Reshaping a nanobody against MmcQ, one residue at a time

The surface this nanobody covers on MmcQ, a protein from Gammaproteobacteria, is made mostly of loops, with a few residues contributed by strands. Tryptophans, a proline and a methionine lie there among lysines, arginines and an aspartate. Nothing here has been tested in an assay, and the structures and all effects on binding are a model's predictions.

The MmcQ sequence is: MNTEQFFENIARQYGVSPDYPWKNTNACVFRHPNRKWFCVHMTVKNHQLGRAGDAEVDVVNVKARPETIGSLRSINGVLPAYHMNKEHWVSIVLQEIDTEILWQLVSDSHLLTA

The starting nanobody is: ELQLVESGGGLVQAGGSLTVSCAASGSISSLLYMGWSRQAPGKERELVAEINGNGNLKYADTVKGRFTISRDNAKNTLYLQMNSLKPEDTAMYYCAALRRMYVDGGGYDYWGQGTQVTVSG

Computed backbone of the complex, before any changes:
């Protein structure tokens, strides 16, 4: 899935637009009315994720139950959280994740952060 | 530990104006979000206005066009200018802030004690 499709689907499913609280970056957050974040999008280089090379990828951080974090990381496209608490969050590579799994994980994060 | 102290609340007639202030115990220039929320008796706390680290503003629909959020980084103070006040604006007004992305993601890490605004008439 590309970033544009992701943003369009988030807006459709949840009625939210991205918010950009950081200066000089394209990182953004998707928030509940109570201001908690259920999804964080950023464009990063593979080496920042502990992967080979300088190619840019899009990651989406989502919250997950701590007891499931280990098994989630075995899914293709799911990595230890980048810039978030690794005990409560995972990073999803948009270009690599199965679309149905992506939306399930986003939905679970939305429920957990309500 | 950042502390937030609200002031400037009081009793005001409908159609009147009031400014509430929030003094921070430290620098506010690096905060990701600062904002005002309000809670009327028996109701849930609701967002009124918010300013992010880039200076972008957000307002609840019920206050848009009447309220203005602003901050003075040199004085470490957040303001809410409230115009055309209505009895429905009666609530405890809380200042809140988020310094950084953290364990639970978003929300506000710091809250003031609140200042009461009462609109009569």
């Amino acid at each position: 899935m590309n970033t544009e499709q992701f943003f369009e689907n988030i807006a459709r499913q949840y009625g939210v637009s991205p918010d950009y609280p950081w200066k000089n970056t394209n990182a953004c957050v998707f928030r509940h009315p109570n201001r908690k974040w259920f999804c964080v999008h950023m464009t990063v280089k593979n080496h920042q994720l502990g992967r080979a090379g300088d190619a840019e990828v899009d990651v989406v951080n989502v919250k997950a139950r701590p007891e499931t974090i280990g098994s989630l990381r075995s899914i293709n496209g799911v990595l230890p959280a980048y810039h978030m608490n690794k005990e409560h969050w995972v990073s999803i590579v948009l270009q690599e994740i199965d679309t149905e799994i992506l939306w399930q994980l986003v939905s679970d994060s939305h429920l957990l952060t309500a | 530990e950042l502390q937030l102290v609200e002031s400037g609340g009081g009793l005001v007639q409908a159609g009147g104006s009031l400014t509430v202030s929030c003094a921070a115990s430290g620098s506010i220039s690096s905060l990701l979000y600062m904002g005002w929320s309000r809670q009327a008796p028996g109701k849930e706390r609701e967002l009124v206005a918010e300013i992010n680290g880039n200076g972008n503003l957000k307002y609840a629909d019920t206050v848009k066009g009447r309220f203005t959020i602003s901050r003075d980084n040199a004085k470490n103070t957040l303001y809410l200018q409230m115009n055309s006040l209505k009895p429905e604006d009666t609530a405890m007004y809380y200042c809140a802030a988020l310094r950084r992305m953290y364990v639970d993601g978003g929300g506000y890490d710091y809250w003031g004690q609140g200042t009461q605004v009462t609109v009569s008439g």

Numbering runs sequentially along each chain rather than by an antibody scheme. Each step makes one replacement in the template, meaning the best nanobody so far. CDR1, CDR2 and CDR3 are its three binding loops.

What does Y33E do in CDR1? The nanobody's Tyr33 hydrogen-bonds to the target's Asp19 and rests against that residue, Pro21, Arg31 and Trp37. The replacement is predicted to be very harmful, and no reliable bound arrangement emerges. Glutamate probably fails twice over, removing a broad ring and putting a negative charge beside Asp19. Tyr33 stays.

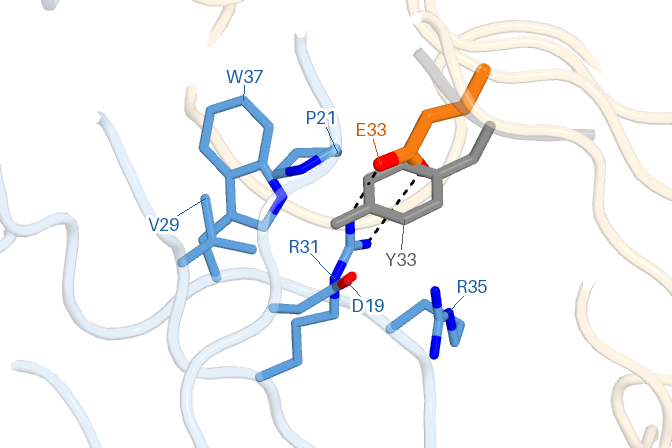
Y33E, with the old side chain in gray, the new one in orange and target residues, including Asp19, Pro21, Arg31 and Trp37, in blue. The close-ups each come from a single predicted structure, whose polar contacts are dashed; a bond that most other predictions lack is treated as absent in the text.

How does D104P fare in CDR3? Asp104 forms a salt bridge, a pairing of opposite charges, with the target's Lys63. Proline is computed to be strongly unfavorable, leaving the nanobody's position uncertain. The lost charge is a likely cause, though proline's restricted backbone may also distort the loop.

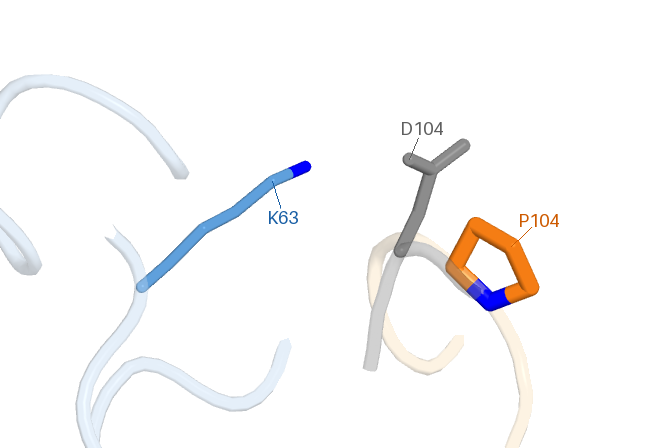
D104P beside the target's Lys63.

What about N52W in CDR2? Asn52 hydrogen-bonds to the target's Asp19 and the backbone of Tyr20, and lies against Pro21. This step is predicted to be harmful and is set aside. The model cannot place the variant with confidence, plausibly because a bulky tryptophan cannot reproduce the short polar links of asparagine.

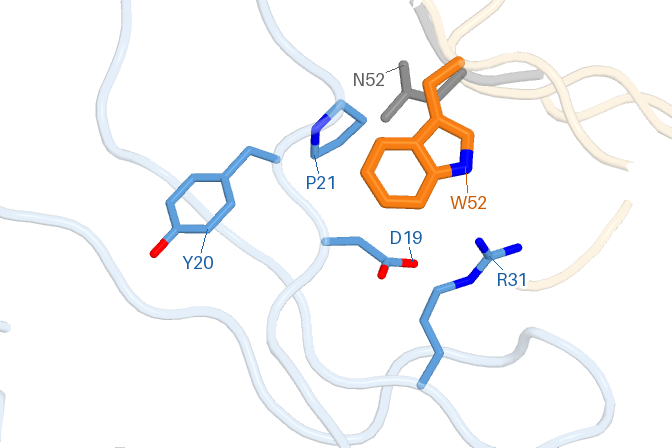
N52W with Asp19, Tyr20, Pro21 and Arg31 of the target.

What happens with E50F, also in CDR2? Glu50 makes salt bridges to two target arginines, Arg31 and Arg35. The change is computed to be highly unfavorable, and the complex has no dependable geometry. Phenylalanine offers no countercharge to the arginines, which probably explains the loss. The starting design remains the template.

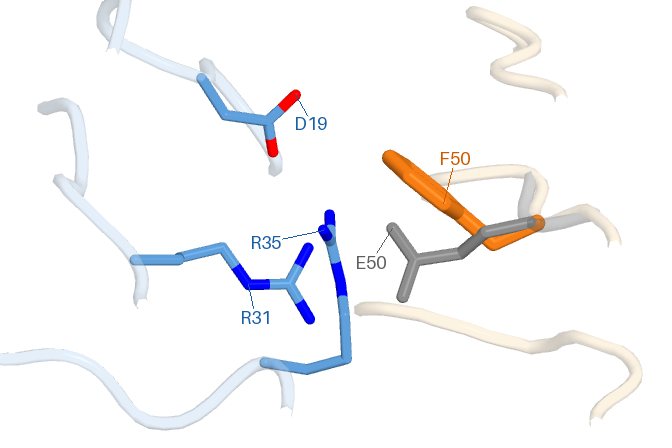
E50F, laid onto the earlier design's pose, near the target's Asp19, Arg31 and Arg35.

Does Y102T make a difference? Tyr102 sits in CDR3 and has no consistent contact with MmcQ. The replacement is predicted to be helpful, and it enters the template. Thr102 only grazes the target's Met84, so contacts do not explain the gain. A smaller, branched side chain may suit the shape of the loop.

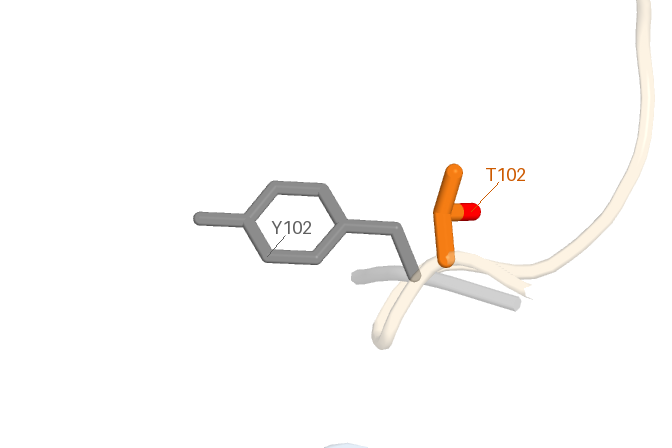
Y102T, with no target residue close enough to be drawn.

What does M101P do next door? Met101 lies against the target's Trp22, Trp37 and Met84. Proline is computed to be strongly favorable and is carried forward. Pro101 keeps the contacts with Trp37 and Met84 but gives up Trp22. Elsewhere, the nanobody's Val103 gains contact with the target's His88, while its Gly107 loses a backbone hydrogen bond to the target's Arg35. Proline's ring limits backbone motion, so it may hold CDR3 in a shape that fits while still offering a nonpolar face.

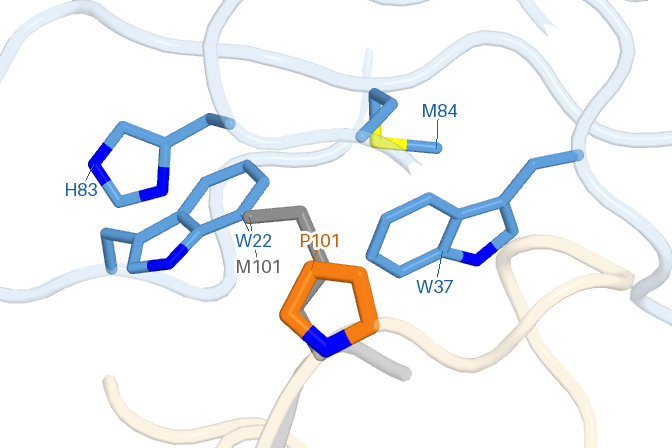
M101P among the target's Trp22, Trp37, His83 and Met84.

How does this template respond to N52Y? Asn52 still links to the target's Asp19 and Tyr20 backbone and touches Pro21. Tyrosine is predicted to be very harmful, with no trustworthy placement on the target. Both aromatic residues tried here do worse than asparagine, suggesting a tight spot that needs compact hydrogen-bonding groups. Asn52 is kept.

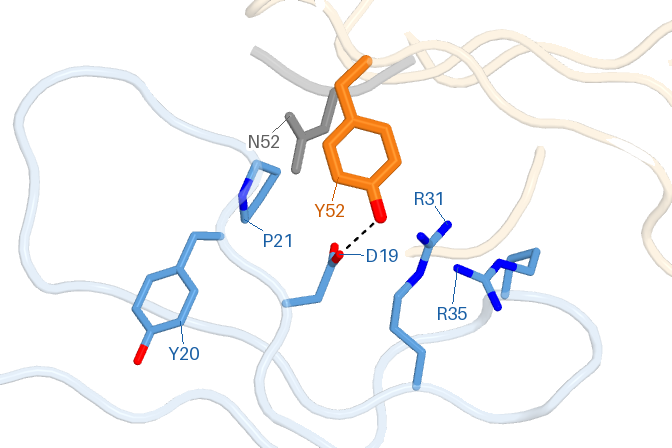
N52Y with the target's Asp19, Tyr20, Pro21, Arg31 and Arg35.

What comes of D104E, which lengthens the aspartate paired with the target's Lys63 by one carbon? It is predicted to be harmless but no improvement, so the template keeps Asp104. Glu104 makes the same salt bridge. Alongside the proline result, this suggests that the charge matters more than the exact reach.

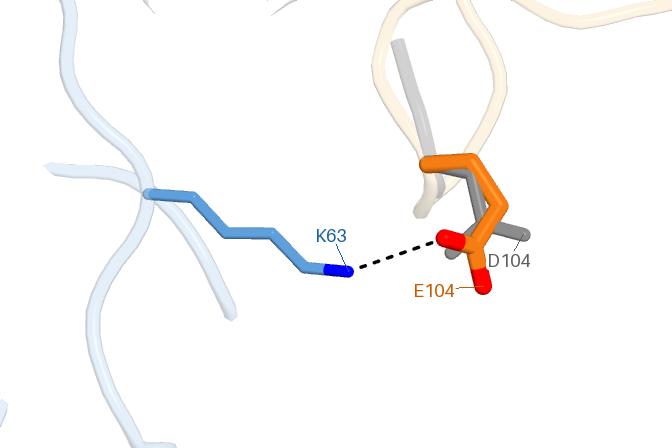
D104E next to Lys63 of the target.

And G107T, further along CDR3? In the current template, Gly107 has no steady partner on MmcQ. Threonine is computed to be favorable and joins Pro101 and Thr102 in the template. It just brushes the target's Lys36, too little to account for the result. One possibility is that replacing a flexible glycine steadies the loop.

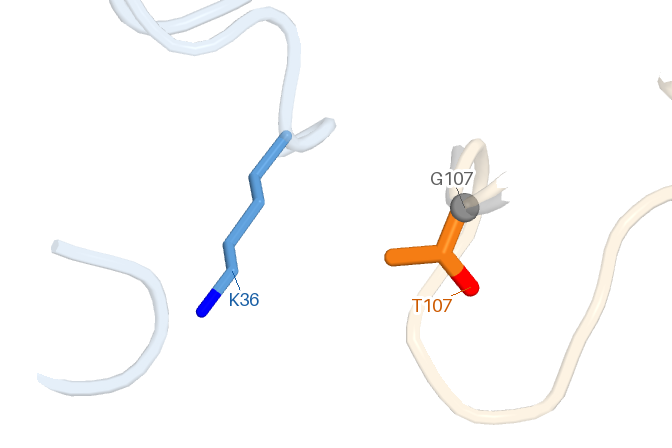
G107T near the target's Lys36.

What is the effect of L32D in CDR1? Leu32 nestles against the target's Pro21 and Trp22. The step is predicted to be very harmful, and the model finds no convincing way to seat the variant. Aspartate is costly to pull out of water and presumably gets little in return from these largely nonpolar rings. Leu32 stays.

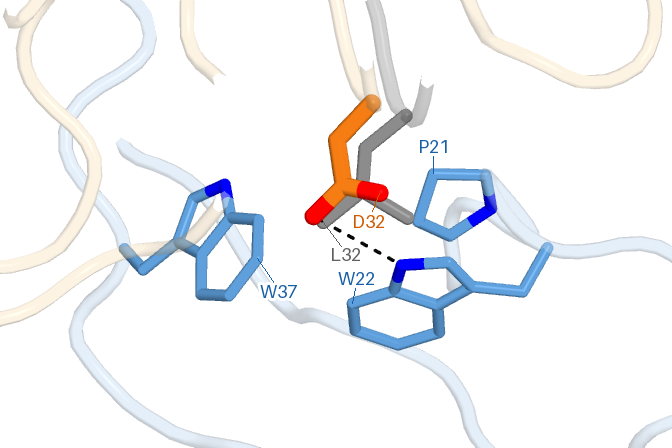
L32D with Pro21, Trp22 and Trp37 of the target.

How does G105Q play out in CDR3? Gly105 is now in only faint contact with the target's Trp37, Met84 and Trp89. Glutamine is computed to be strongly unfavorable and is dropped. Yet Gln105 presses against all three and makes a backbone hydrogen bond with Trp37. That tryptophan also gains contact with the nanobody's Leu32 and loses it with Leu98. The added contacts do not explain the outcome, though making room for a side chain may shift the fit around Trp37.

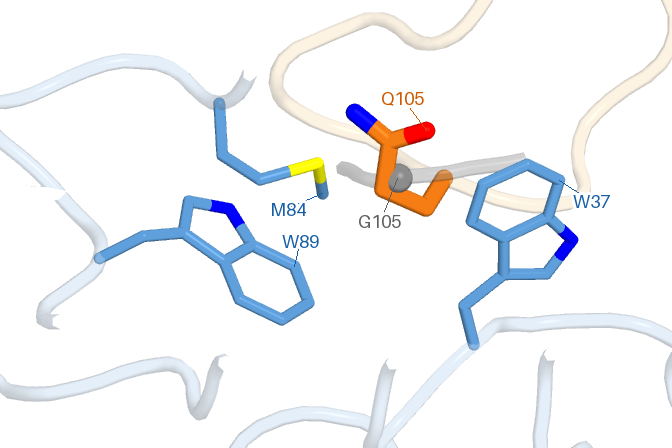
G105Q among the target's Trp37, Met84 and Trp89.

What if the same glycine, with its light touch on those three residues, gains just a methyl group through G105A? This is predicted to be harmful, though less so than glutamine. Ala105 meets the target's Trp37 and Trp89 and forms the backbone bond to Trp37. The nanobody's Leu32 again reaches Trp37, and its Val103 backbone bonds to the target's Lys63. Once more, extra contacts accompany a poorer result. Glycine's small size or backbone freedom may be what counts, and it stays.

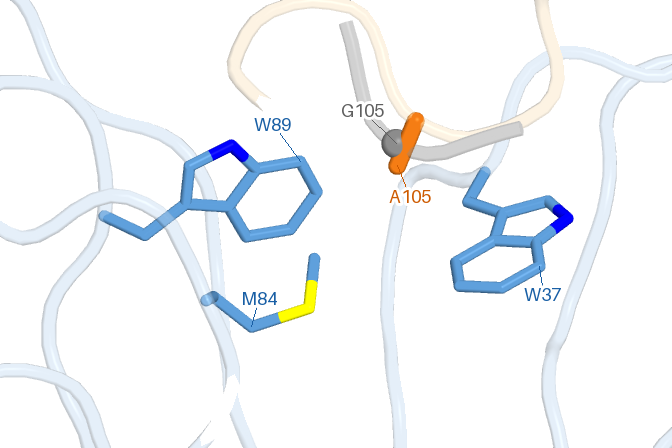
G105A with Trp37, Met84 and Trp89 of the target.

What does V103A change? Val103, in CDR3, leans on the target's Asn85 and His88, and its backbone hydrogen-bonds to Trp89. Alanine is computed to be neutral, leaving the template as it is. Ala103 loses His88 but retains Asn85 and the backbone bond, so the His88 contact seems to contribute little.

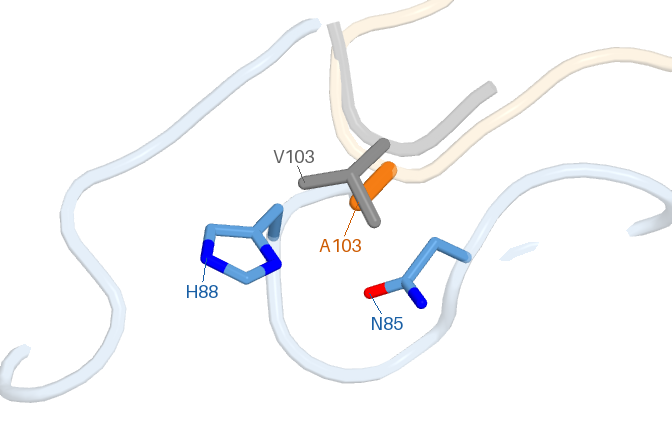
V103A beside the target's Asn85 and His88.

How about L98W, near the start of CDR3? Leu98 sits against the target's Trp37. The replacement is predicted to be very harmful, and the variant has no well-defined position on MmcQ. The much larger ring probably crowds an area where the nanobody's Tyr33 and Pro101 also meet Trp37. Leucine is retained.

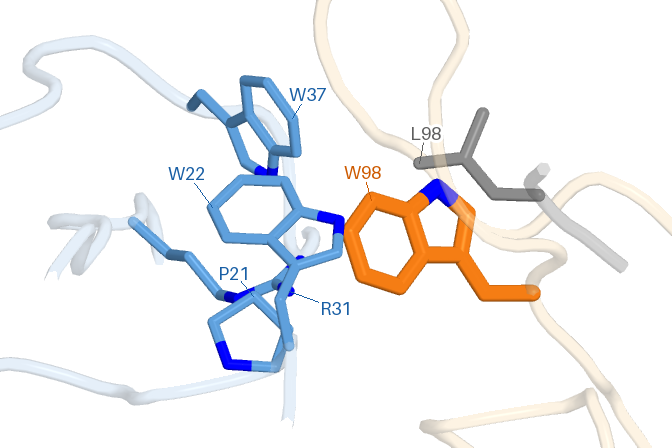
L98W with the target's Pro21, Trp22, Arg31 and Trp37.

What follows from reversing a CDR2 charge with K58E? Lys58 rests on the target's Arg35 and lies near the similarly charged Arg31. The reversal is computed to be neutral and is not adopted. Glu58 forms salt bridges with both arginines, and the nanobody's Tyr33 gains a hydrogen bond to Arg31. However, Glu58 also lies near the target's negative Asp19, which may offset those gains.

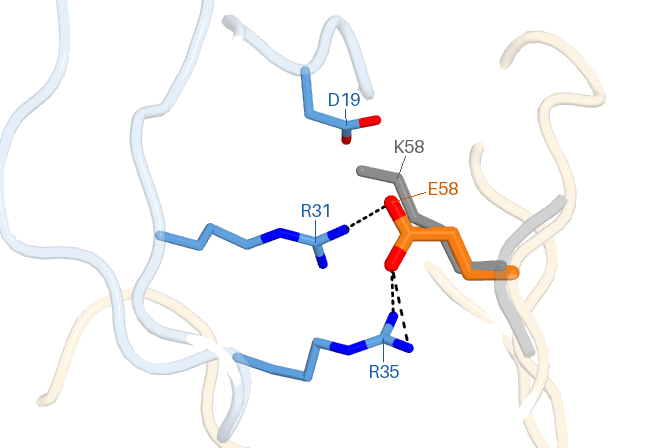
K58E near Asp19, Arg31 and Arg35 of the target.

And K58R, which keeps the positive charge of that lysine beside the target's Arg31 and Arg35? It is predicted to be harmless, with no gain, so Lys58 remains. Arg58 is still close to Arg31 and no longer rests on Arg35. Since lysine, glutamate and arginine fare alike, this position may be exposed enough for water to soften its charge.

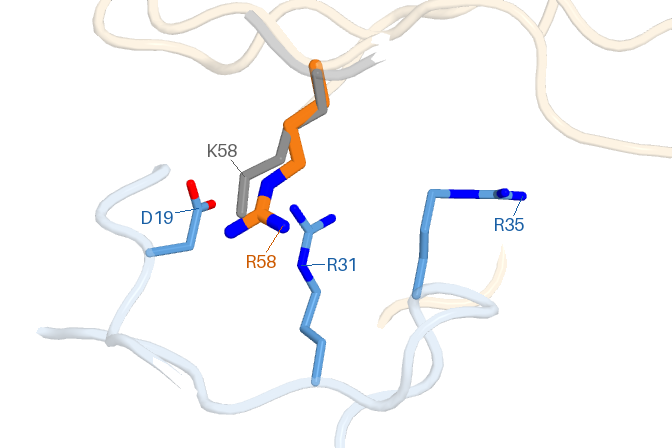
K58R with the target's Asp19, Arg31 and Arg35.

What does G53Q do in CDR2? Gly53 only skims the target's Pro21 and Lys23. Glutamine is computed to be unfavorable and is not kept. Gln53 lies along Lys23 and hydrogen-bonds to its backbone, but the nanobody's Ser29 loses its own backbone bond to that lysine. The target's Trp37 also trades contact with the nanobody's Leu98 for Leu32. The new side chain may be nudging the neighboring loops out of place.

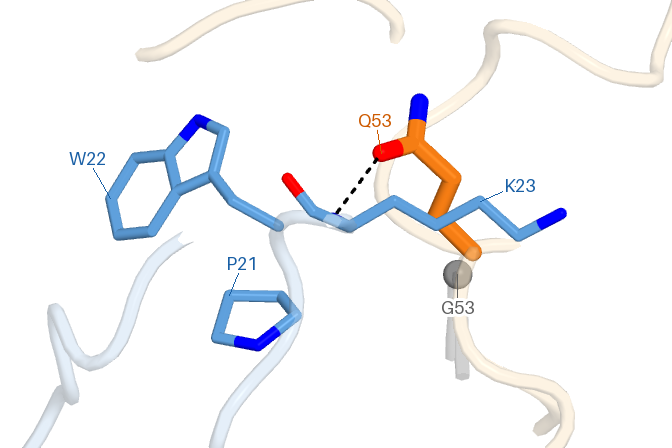
G53Q beside the target's Pro21, Trp22 and Lys23.

The best design overall carries M101P, Y102T and G107T. Together they are computed to be strongly favorable relative to the start, and the interface is modelled with confidence.

Its sequence is: ELQLVESGGGLVQAGGSLTVSCAASGSISSLLYMGWSRQAPGKERELVAEINGNGNLKYADTVKGRFTISRDNAKNTLYLQMNSLKPEDTAMYYCAALRRPTVDGGTYDYWGQGTQVTVSG

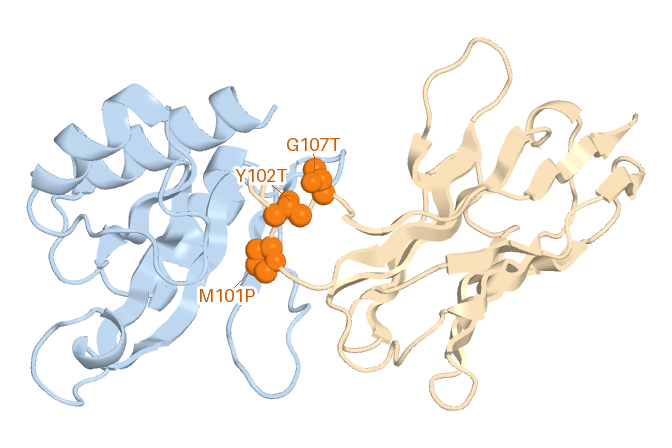
The final complex, with MmcQ in pale blue, the nanobody in pale orange and the side chains that differ from the start as orange spheres.

So what does MmcQ want from a binder? The predictions favor acidic side chains at nanobody positions 50 and 104, with glutamate facing the target's Arg31 and Arg35, and either aspartate or glutamate facing Lys63. They favor the nanobody's aromatic Tyr33 and compact, polar Asn52 around the target's Asp19 and Pro21. Medium-sized nonpolar residues suit the target's rings, with the nanobody's Leu32 on Pro21 and Trp22 and its Leu98 on Trp37. The predicted gains all lie in CDR3, from proline at 101, against the target's Trp37 and Met84, and from threonines at 102 and 107, which hardly touch the target.

Nanobody position 58 accepts either charge, and 103 accepts alanine as well as valine. The predictions argue against aromatic rings at 50, 52 and 98, acids at 32 and 33, proline at 104, and adding side chains to Gly53 or Gly105, even when doing so creates new contacts.